The most distinctive feature of the site studied here was its lone tryptophan, a broad aromatic surface on a helix, with arginines and small hydrophobic residues around it. It belonged to a 4Fe-4S dicluster domain-containing protein from Methanocrinis, a methane-producing archaeon. The binder was a nanobody of 122 residues. Structures and binding effects alike were computed, by scoring interfaces that a model had generated, and nothing was measured. Both chains were numbered sequentially from the first residue shown.

Target sequence: MIRVDPRLCIGCLSCSNVCPSQNILRTETAEERRIRWKRCREECDLCVELCPTEALTLVPIDESAPEPEVSFPLAGCRICGRRYAPEPMLRRVEAALPKSQTSEWVWDCPACRRRAEAERTTAETVAARRRRRV

Starting nanobody sequence: QVQLQESGGGLVQAGGSLRLSCAASGTILFFALWGWYRQAPGKERELVASIILDRGPLYADSVKGRFTISRDNAKNTVYLQMNSLKPEDTAVYYCAVKDLLGPGPGPNPDYWGQGTQVTVSS

This is the structural model for those sequences.
């Protein structure tokens, strides 16, 4: 079964996405993400190996122990206020970026990031066309 | 949204090497679970290699020591270097990604490539 260190877990769902037996349950509201690790009897360590913060450990099955569960409030998008990801997860992304890159975009939700990308591409196309017509 | 473009597949003799590439277009995927999967005829699709941020890589036992997954963050691209290829490596190879900062709650990858055929002759 899985033991979770809640001080290390960032709520990223890597473990849930790689579990072939679907033993890692995710529940999400507009405000909160919850993750629960069911007792797993499989000989498998994918969730442990792909945890970016090493929060998970395999331990012998203990039927008397409660199944681990963590909950995270979701951080709000700087642009639209929509809650989209746990703050510890966003800080881990910032830490992984090259120092030469800005990290402010990490705090924009996926929809707002896509909109900003589309607006930038359009502006660049318009500028290029103007240069050719002058 | 994101489109995955695979390249590098082909026919190779046993003992040879191939390098697969998967480039993502569109939104930059900085916190994503990248995976290479393969499906041989009549078999289920299986995870071959996976990587997330600077954690991993993870490999299936059947390819450990022969295959190397790597990621180029600047190009939004992942690679699979396949060395010492064997006839049992013959399969369609798929790139897949789960955007962990995306809105989807599901456990499956968000995006899949179309697949590239790898054929290893004896």

In the starting model, CDR1 of the nanobody supplied Phe30, which packed on target Val93, Leu97 and Trp105, and Phe31, which sat against target Ile10, Cys12, Pro52, Met89 and Val93. CDR2 placed Ile52 and Leu58 near target Leu50, while binder Asp54 and Arg55 formed salt bridges with target Arg92 and Glu54. CDR3 added lighter contacts around target Ser14 and Asn17. Each variant below was compared with the template, meaning the best design up to that point.

The first variant carried the CDR2 substitution S50Y. Our model estimated that it did not change binding. Ser50 had packed on target Leu50, and Tyr50 packed on the same residue. The larger aromatic ring found no additional partner, which may be why the predicted effect was nil. The template was kept.

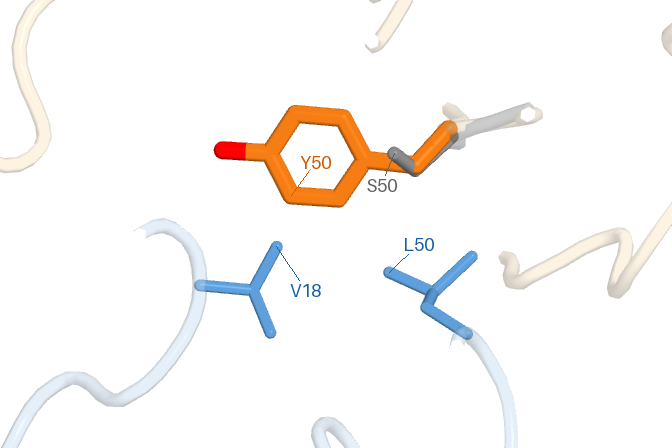
Close-up of S50Y, with the old side chain in gray, the new one in orange and target residues Val18 and Leu50 in blue. Here and below, any dashes link polar atoms that lie close in one sampled model; the text counts only contacts that most of the models share.

The next variant, K98Q, altered CDR3. Per the model, binding relative to the template moved neither up nor down. Lys98 had packed on target Asn17, and Gln98 did the same. The substitution removed a positive charge, but that charge had made no salt bridge in the model, so its loss probably cost little. Lys98 stayed in the template.

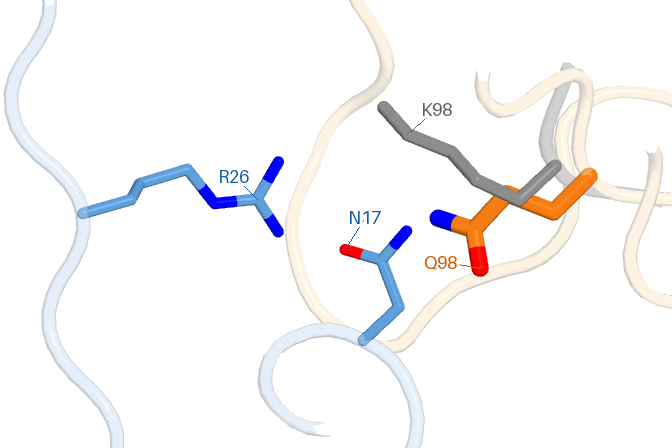
Close-up of K98Q beside target residues Asn17 and Arg26.

In CDR1, F30M replaced an aromatic side chain with a flexible, unbranched one. Where it was made, the binder's predicted affinity climbed clearly. Phe30 had packed on target Val93, Leu97 and Trp105; Met30 kept all three and also reached Val106 and Arg113. The likely reason is that the slimmer methionine adapted better to this uneven, largely hydrophobic surface. F30M was carried forward.

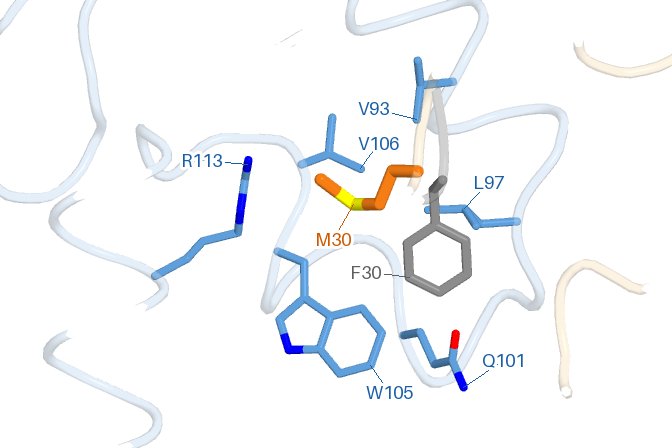
Close-up of F30M with target residues Val93, Leu97, Gln101, Trp105, Val106 and Arg113.

G56R then introduced a long, positively charged side chain into CDR2. Our model estimated that it left binding unchanged. Gly56 had only grazed target Glu49, and Arg56 did no more. Opposite charges can attract, but no salt bridge appeared, which probably explains the absence of a predicted gain. Gly56 was retained.

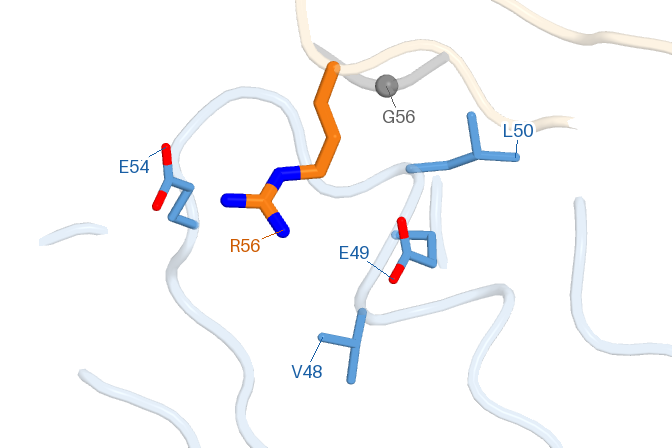
Close-up of G56R near target residues Val48, Glu49, Leu50 and Glu54.

R55I exchanged a charged CDR2 side chain for a purely hydrophobic one. Per the model, binding relative to the template moved sharply downward. In the template, the Arg55 side chain hydrogen-bonded to the backbone of target Val48 and Cys51 and packed on Pro52 and Glu54. No dependable placement was obtained for the variant, so its own contacts could not be read. Isoleucine has no polar side-chain group to replace those hydrogen bonds, a plausible cause of the predicted loss. Arg55 remained.

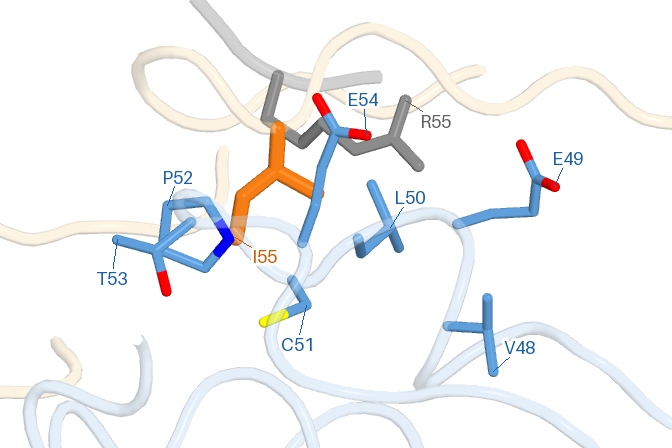
Close-up of R55I, with the variant laid onto the earlier design's pose, near target residues Val48, Glu49, Leu50, Cys51, Pro52, Thr53 and Glu54.

The next variant combined I28S in CDR1 with R55F in CDR2. Where the pair was made, the binder's predicted affinity slipped severely. Ile28 had packed on target Trp105, and Arg55 had made the hydrogen bonds just described. The model could not settle on a credible interface for the double variant. Serine offers little hydrophobic surface to a tryptophan, and phenylalanine cannot hydrogen-bond through its side chain; either change may have contributed, and the shares could not be separated. Neither was adopted.

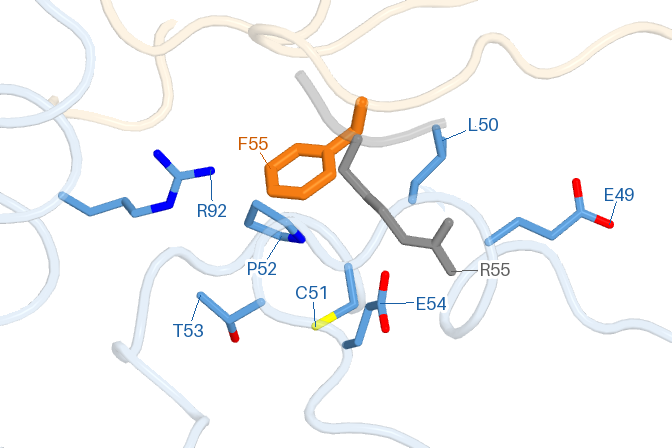
Close-up of R55F from the double variant, with target residues Glu49, Leu50, Cys51, Pro52, Thr53, Glu54 and Arg92.

F31E put a negative charge in the middle of CDR1. Our model estimated that it greatly diminished binding. Phe31 had been packed among target Ile10, Cys12, Pro52, Met89 and Val93, and the variant's pose was too uncertain to show what Glu31 touched. A charged carboxylate is poorly suited to such a mostly nonpolar pocket, which probably accounts for the predicted drop. Phe31 was kept.

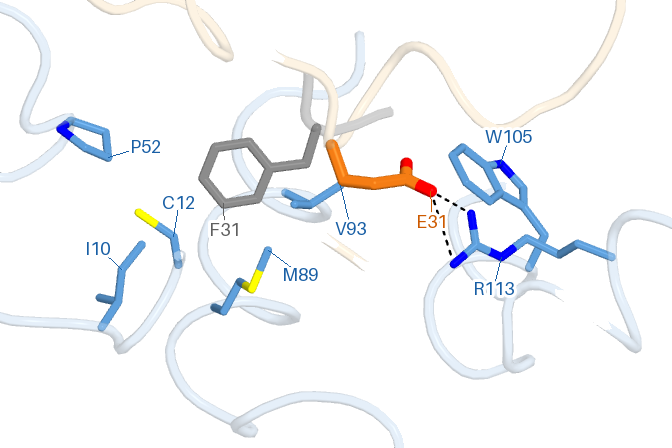
Close-up of F31E with target residues Ile10, Cys12, Pro52, Met89, Val93, Trp105 and Arg113.

Two CDR2 substitutions, D54N and L58V, were then made together. Per the model, binding relative to the template moved clearly upward. Asp54 had formed a salt bridge with target Arg92, whereas Asn54 had no steady contact. Val58 preserved the packing of Leu58 on target Leu46, Glu49 and Leu50. Elsewhere, Gly56 gained a backbone-to-backbone hydrogen bond with target Glu49, and binder Leu101 gained packing on Val93 and a hydrogen bond from its backbone to Arg113; Ser50 lost its packing on Leu50. These gains may have outweighed the lost salt bridge, but the model did not show which substitution brought them. Both entered the template.

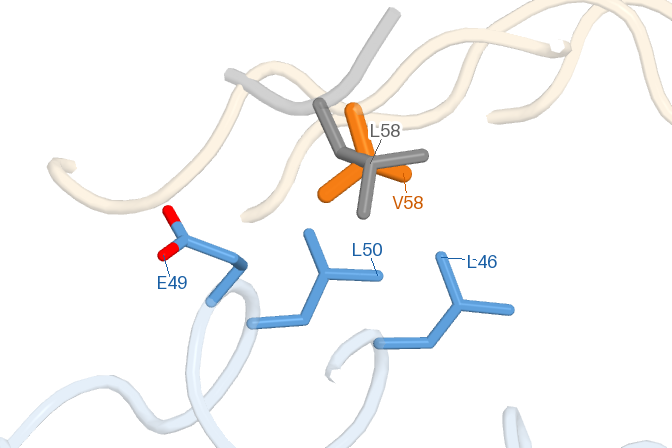
Close-up of L58V from the double variant, with target residues Leu46, Glu49 and Leu50.

S50Y returned on this altered template, now paired with G104D in CDR3. Where both were made, the binder's predicted affinity climbed clearly. Ser50 had barely met target Leu50; Tyr50 packed on both Val18 and Leu50. Asp104 came only marginally near target Arg26, where Gly104 had made no steady contact. Arg55 lost its hydrogen bond to the backbone of Val48. The broader tyrosine contact was the more visible change, though the pair was not separated here. Both substitutions were carried forward.

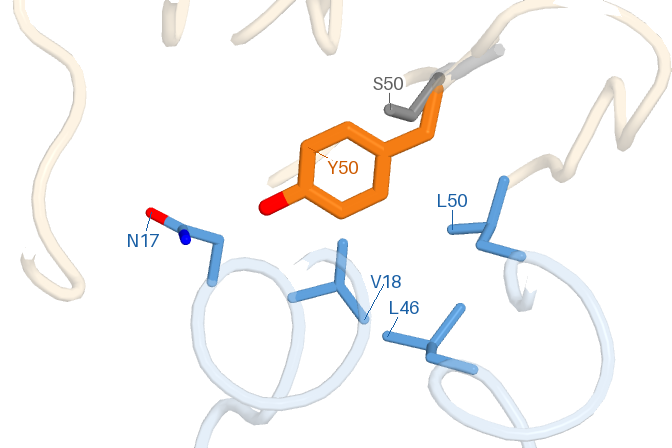
Close-up of S50Y on the later template, with target residues Asn17, Val18, Leu46 and Leu50.

P107D addressed the far end of CDR3. Our model estimated no change in binding. Pro107 had lightly touched target Asn17, and Asp107 lightly touched Ser16 and Asn17. The Arg55 hydrogen bond to the backbone of Val48 reappeared, without a predicted benefit. Contact at position 107 was slight before and after, consistent with the flat result. Pro107 stayed.

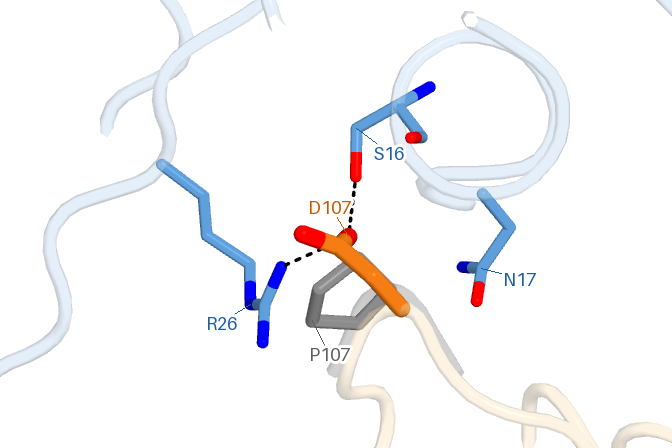
Close-up of P107D near target residues Ser16, Asn17 and Arg26.

M30F and V58L, tested together, restored the starting residues at two positions. Per the model, binding relative to the template moved downward, by a plain margin. Phe30 gained packing on target Val93 and Thr102 while keeping the contacts of Met30. Leu58 kept Leu46 and Leu50 but lost Glu49, and binder Leu101 gained packing on Leu90. More contacts were gained than lost, so the contacts did not explain the predicted decline. Met30 and Val58 were retained.

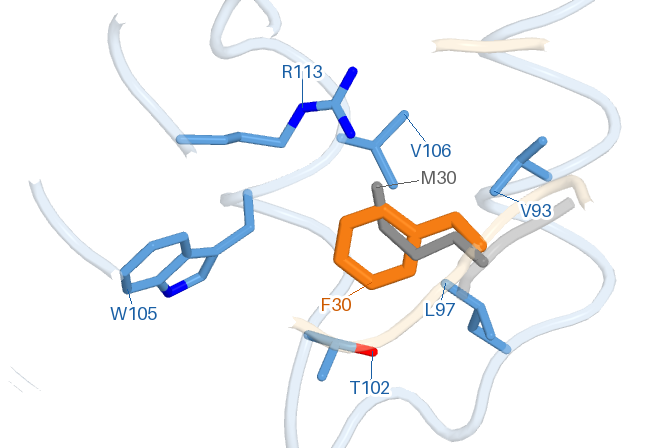
Close-up of M30F from the double variant, with target residues Val93, Leu97, Thr102, Trp105, Val106 and Arg113.

L100W and N108S were introduced together in CDR3. Where they were made, the binder's predicted affinity slipped severely. Leu100 had packed on target Ser14; Trp100 instead packed on Cys12, Pro52, Met89 and Val93, residues that Phe31 had occupied in the template. Asn108 had skimmed Asn17, and Ser108 had no steady contact. Met30 lost Val106 and Arg113, and Pro105 lost Leu13 while its backbone gained a hydrogen bond to Arg26. The bulky tryptophan may have displaced its neighbors, although the effect of N108S was not isolated. Neither was adopted.

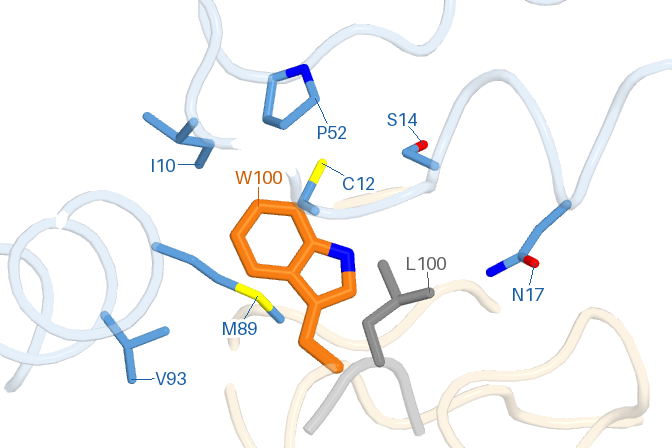
Close-up of L100W from the double variant, with target residues Ile10, Cys12, Ser14, Asn17, Pro52, Met89 and Val93.

The next variant joined G26N and L33A, both in CDR1. Our model estimated that the pair greatly diminished binding. Gly26 had scarcely met target Glu117, while Leu33 had packed on Val18. No trustworthy pose emerged for the variant. Alanine offers less hydrophobic surface than leucine, which may have weakened the hold on Val18, but a contribution from G26N could not be excluded. Gly26 and Leu33 remained.

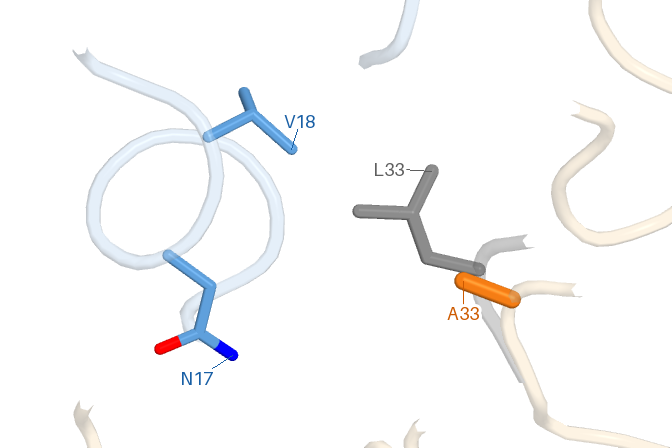
Close-up of L33A from the double variant, with target residues Asn17 and Val18.

P107L placed a larger hydrophobic side chain at the end of CDR3. Per the model, binding relative to the template moved sharply downward. Pro107 had made only slight contact with target Asn17, and the variant could not be placed with any assurance. So small a contact did not explain so large a predicted loss, particularly as aspartate had been tolerated there. Pro107 was kept.

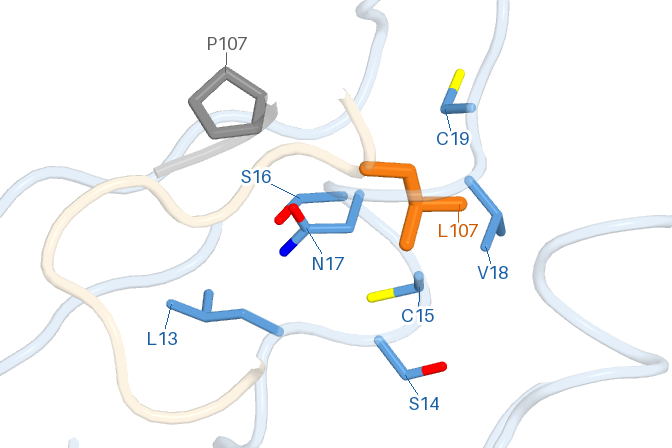
Close-up of P107L, with the variant laid onto the earlier design's pose, near target residues Leu13, Ser14, Cys15, Ser16, Asn17, Val18 and Cys19.

K98T and D104Y were paired in CDR3. Where they were made, the binder's predicted affinity was preserved. Lys98 had packed on target Asn17, which the shorter Thr98 only brushed. Asp104 had lightly touched Arg26, and Tyr104 made no steady contact. The Pro105 backbone gained a hydrogen bond to Arg26, which may have offset these small losses. The template was unchanged.

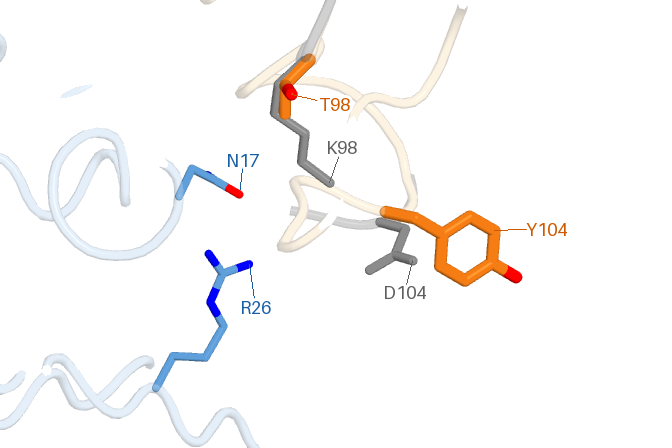
Close-up of K98T and D104Y with target residues Asn17 and Arg26.

Y59F removed a single hydroxyl group from CDR2. Our model estimated that it boosted binding, by a clear margin. Neither Tyr59 nor Phe59 had a steady target contact, so the contacts did not explain the predicted gain. Y59F joined the template.

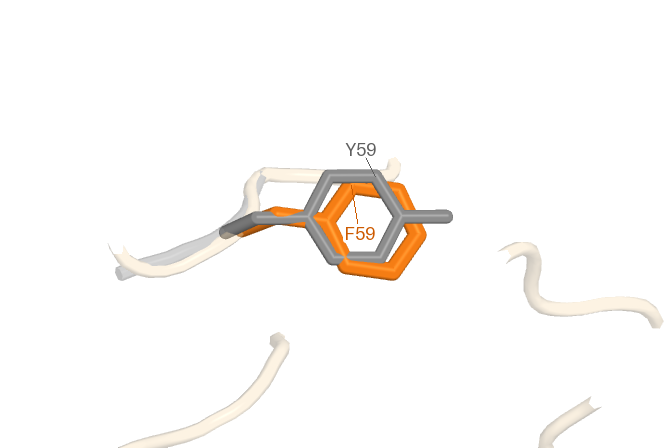
Close-up of Y59F, where no target residue lay close enough to be drawn.

L53P put a rigid proline near the tip of CDR2. Per the model, binding relative to the template moved sharply downward. Leu53 had touched target Pro52, Arg92 and Ala96 only lightly, and the variant yielded no reliable interface. Proline restricts the backbone, so a disturbed loop is a more likely cause than the loss of those weak contacts. Leu53 was retained.

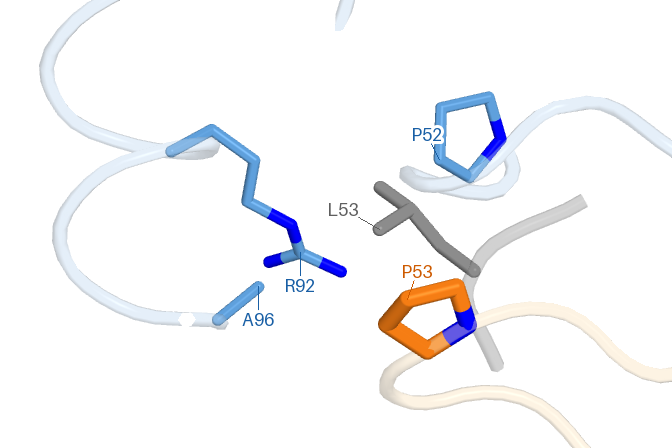
Close-up of L53P with target residues Pro52, Arg92 and Ala96.

The best design overall was therefore the Y59F variant, which also carried F30M, S50Y, D54N, L58V and G104D. It was predicted to bind far better than the starting nanobody, through a confidently modelled interface.

Final nanobody sequence: QVQLQESGGGLVQAGGSLRLSCAASGTILMFALWGWYRQAPGKERELVAYIILNRGPVFADSVKGRFTISRDNAKNTVYLQMNSLKPEDTAVYYCAVKDLLGPDPGPNPDYWGQGTQVTVSS

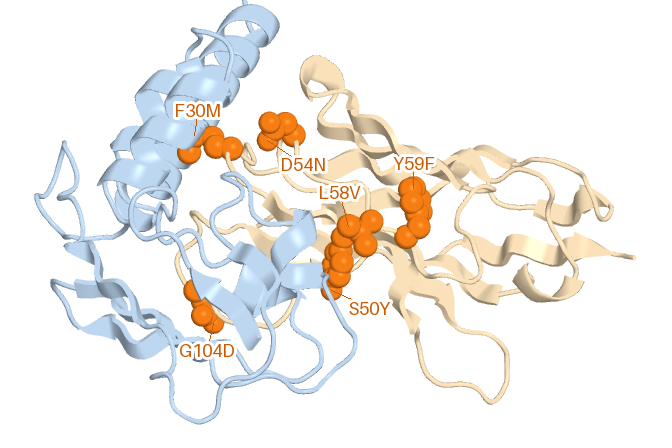
The whole final complex, with the target in pale blue, the binder in pale orange and the side chains that differ from the start as orange spheres.

Taken together, the predictions favored a binder that met this target with a hydrophobic CDR1 and an arginine-anchored CDR2. At position 30, methionine was preferred to phenylalanine beside target Trp105, Val106 and Arg113; the reverse substitution also scored worse, though alongside V58L. Position 31 called for a hydrophobic aromatic residue against Cys12, Pro52, Met89 and Val93, and a negative charge there was strongly disfavored. Leucine at position 33 and isoleucine at position 28 appeared worth keeping for Val18 and Trp105, but each was tested only within a pair.

In CDR2, Arg55 was the clearest polar anchor: its side chain reached the target backbone around Cys51 and could pair with Glu54, and neither hydrophobic replacement was tolerated. Tyrosine at position 50 was neutral at first and accompanied a gain only later, with G104D. Valine at position 58 suited Leu46, Glu49 and Leu50, again on paired evidence, and the Asp54 salt bridge with Arg92 proved dispensable in the company of L58V. Proline at position 53 was best avoided.

CDR3 was more permissive at position 98, where glutamine was neutral, as was threonine when paired with D104Y. Position 107 accepted aspartate but not leucine, and tryptophan at position 100 was a poor prospect, with the caveat that N108S came with it. The benefit of phenylalanine at position 59 was predicted but remained unexplained.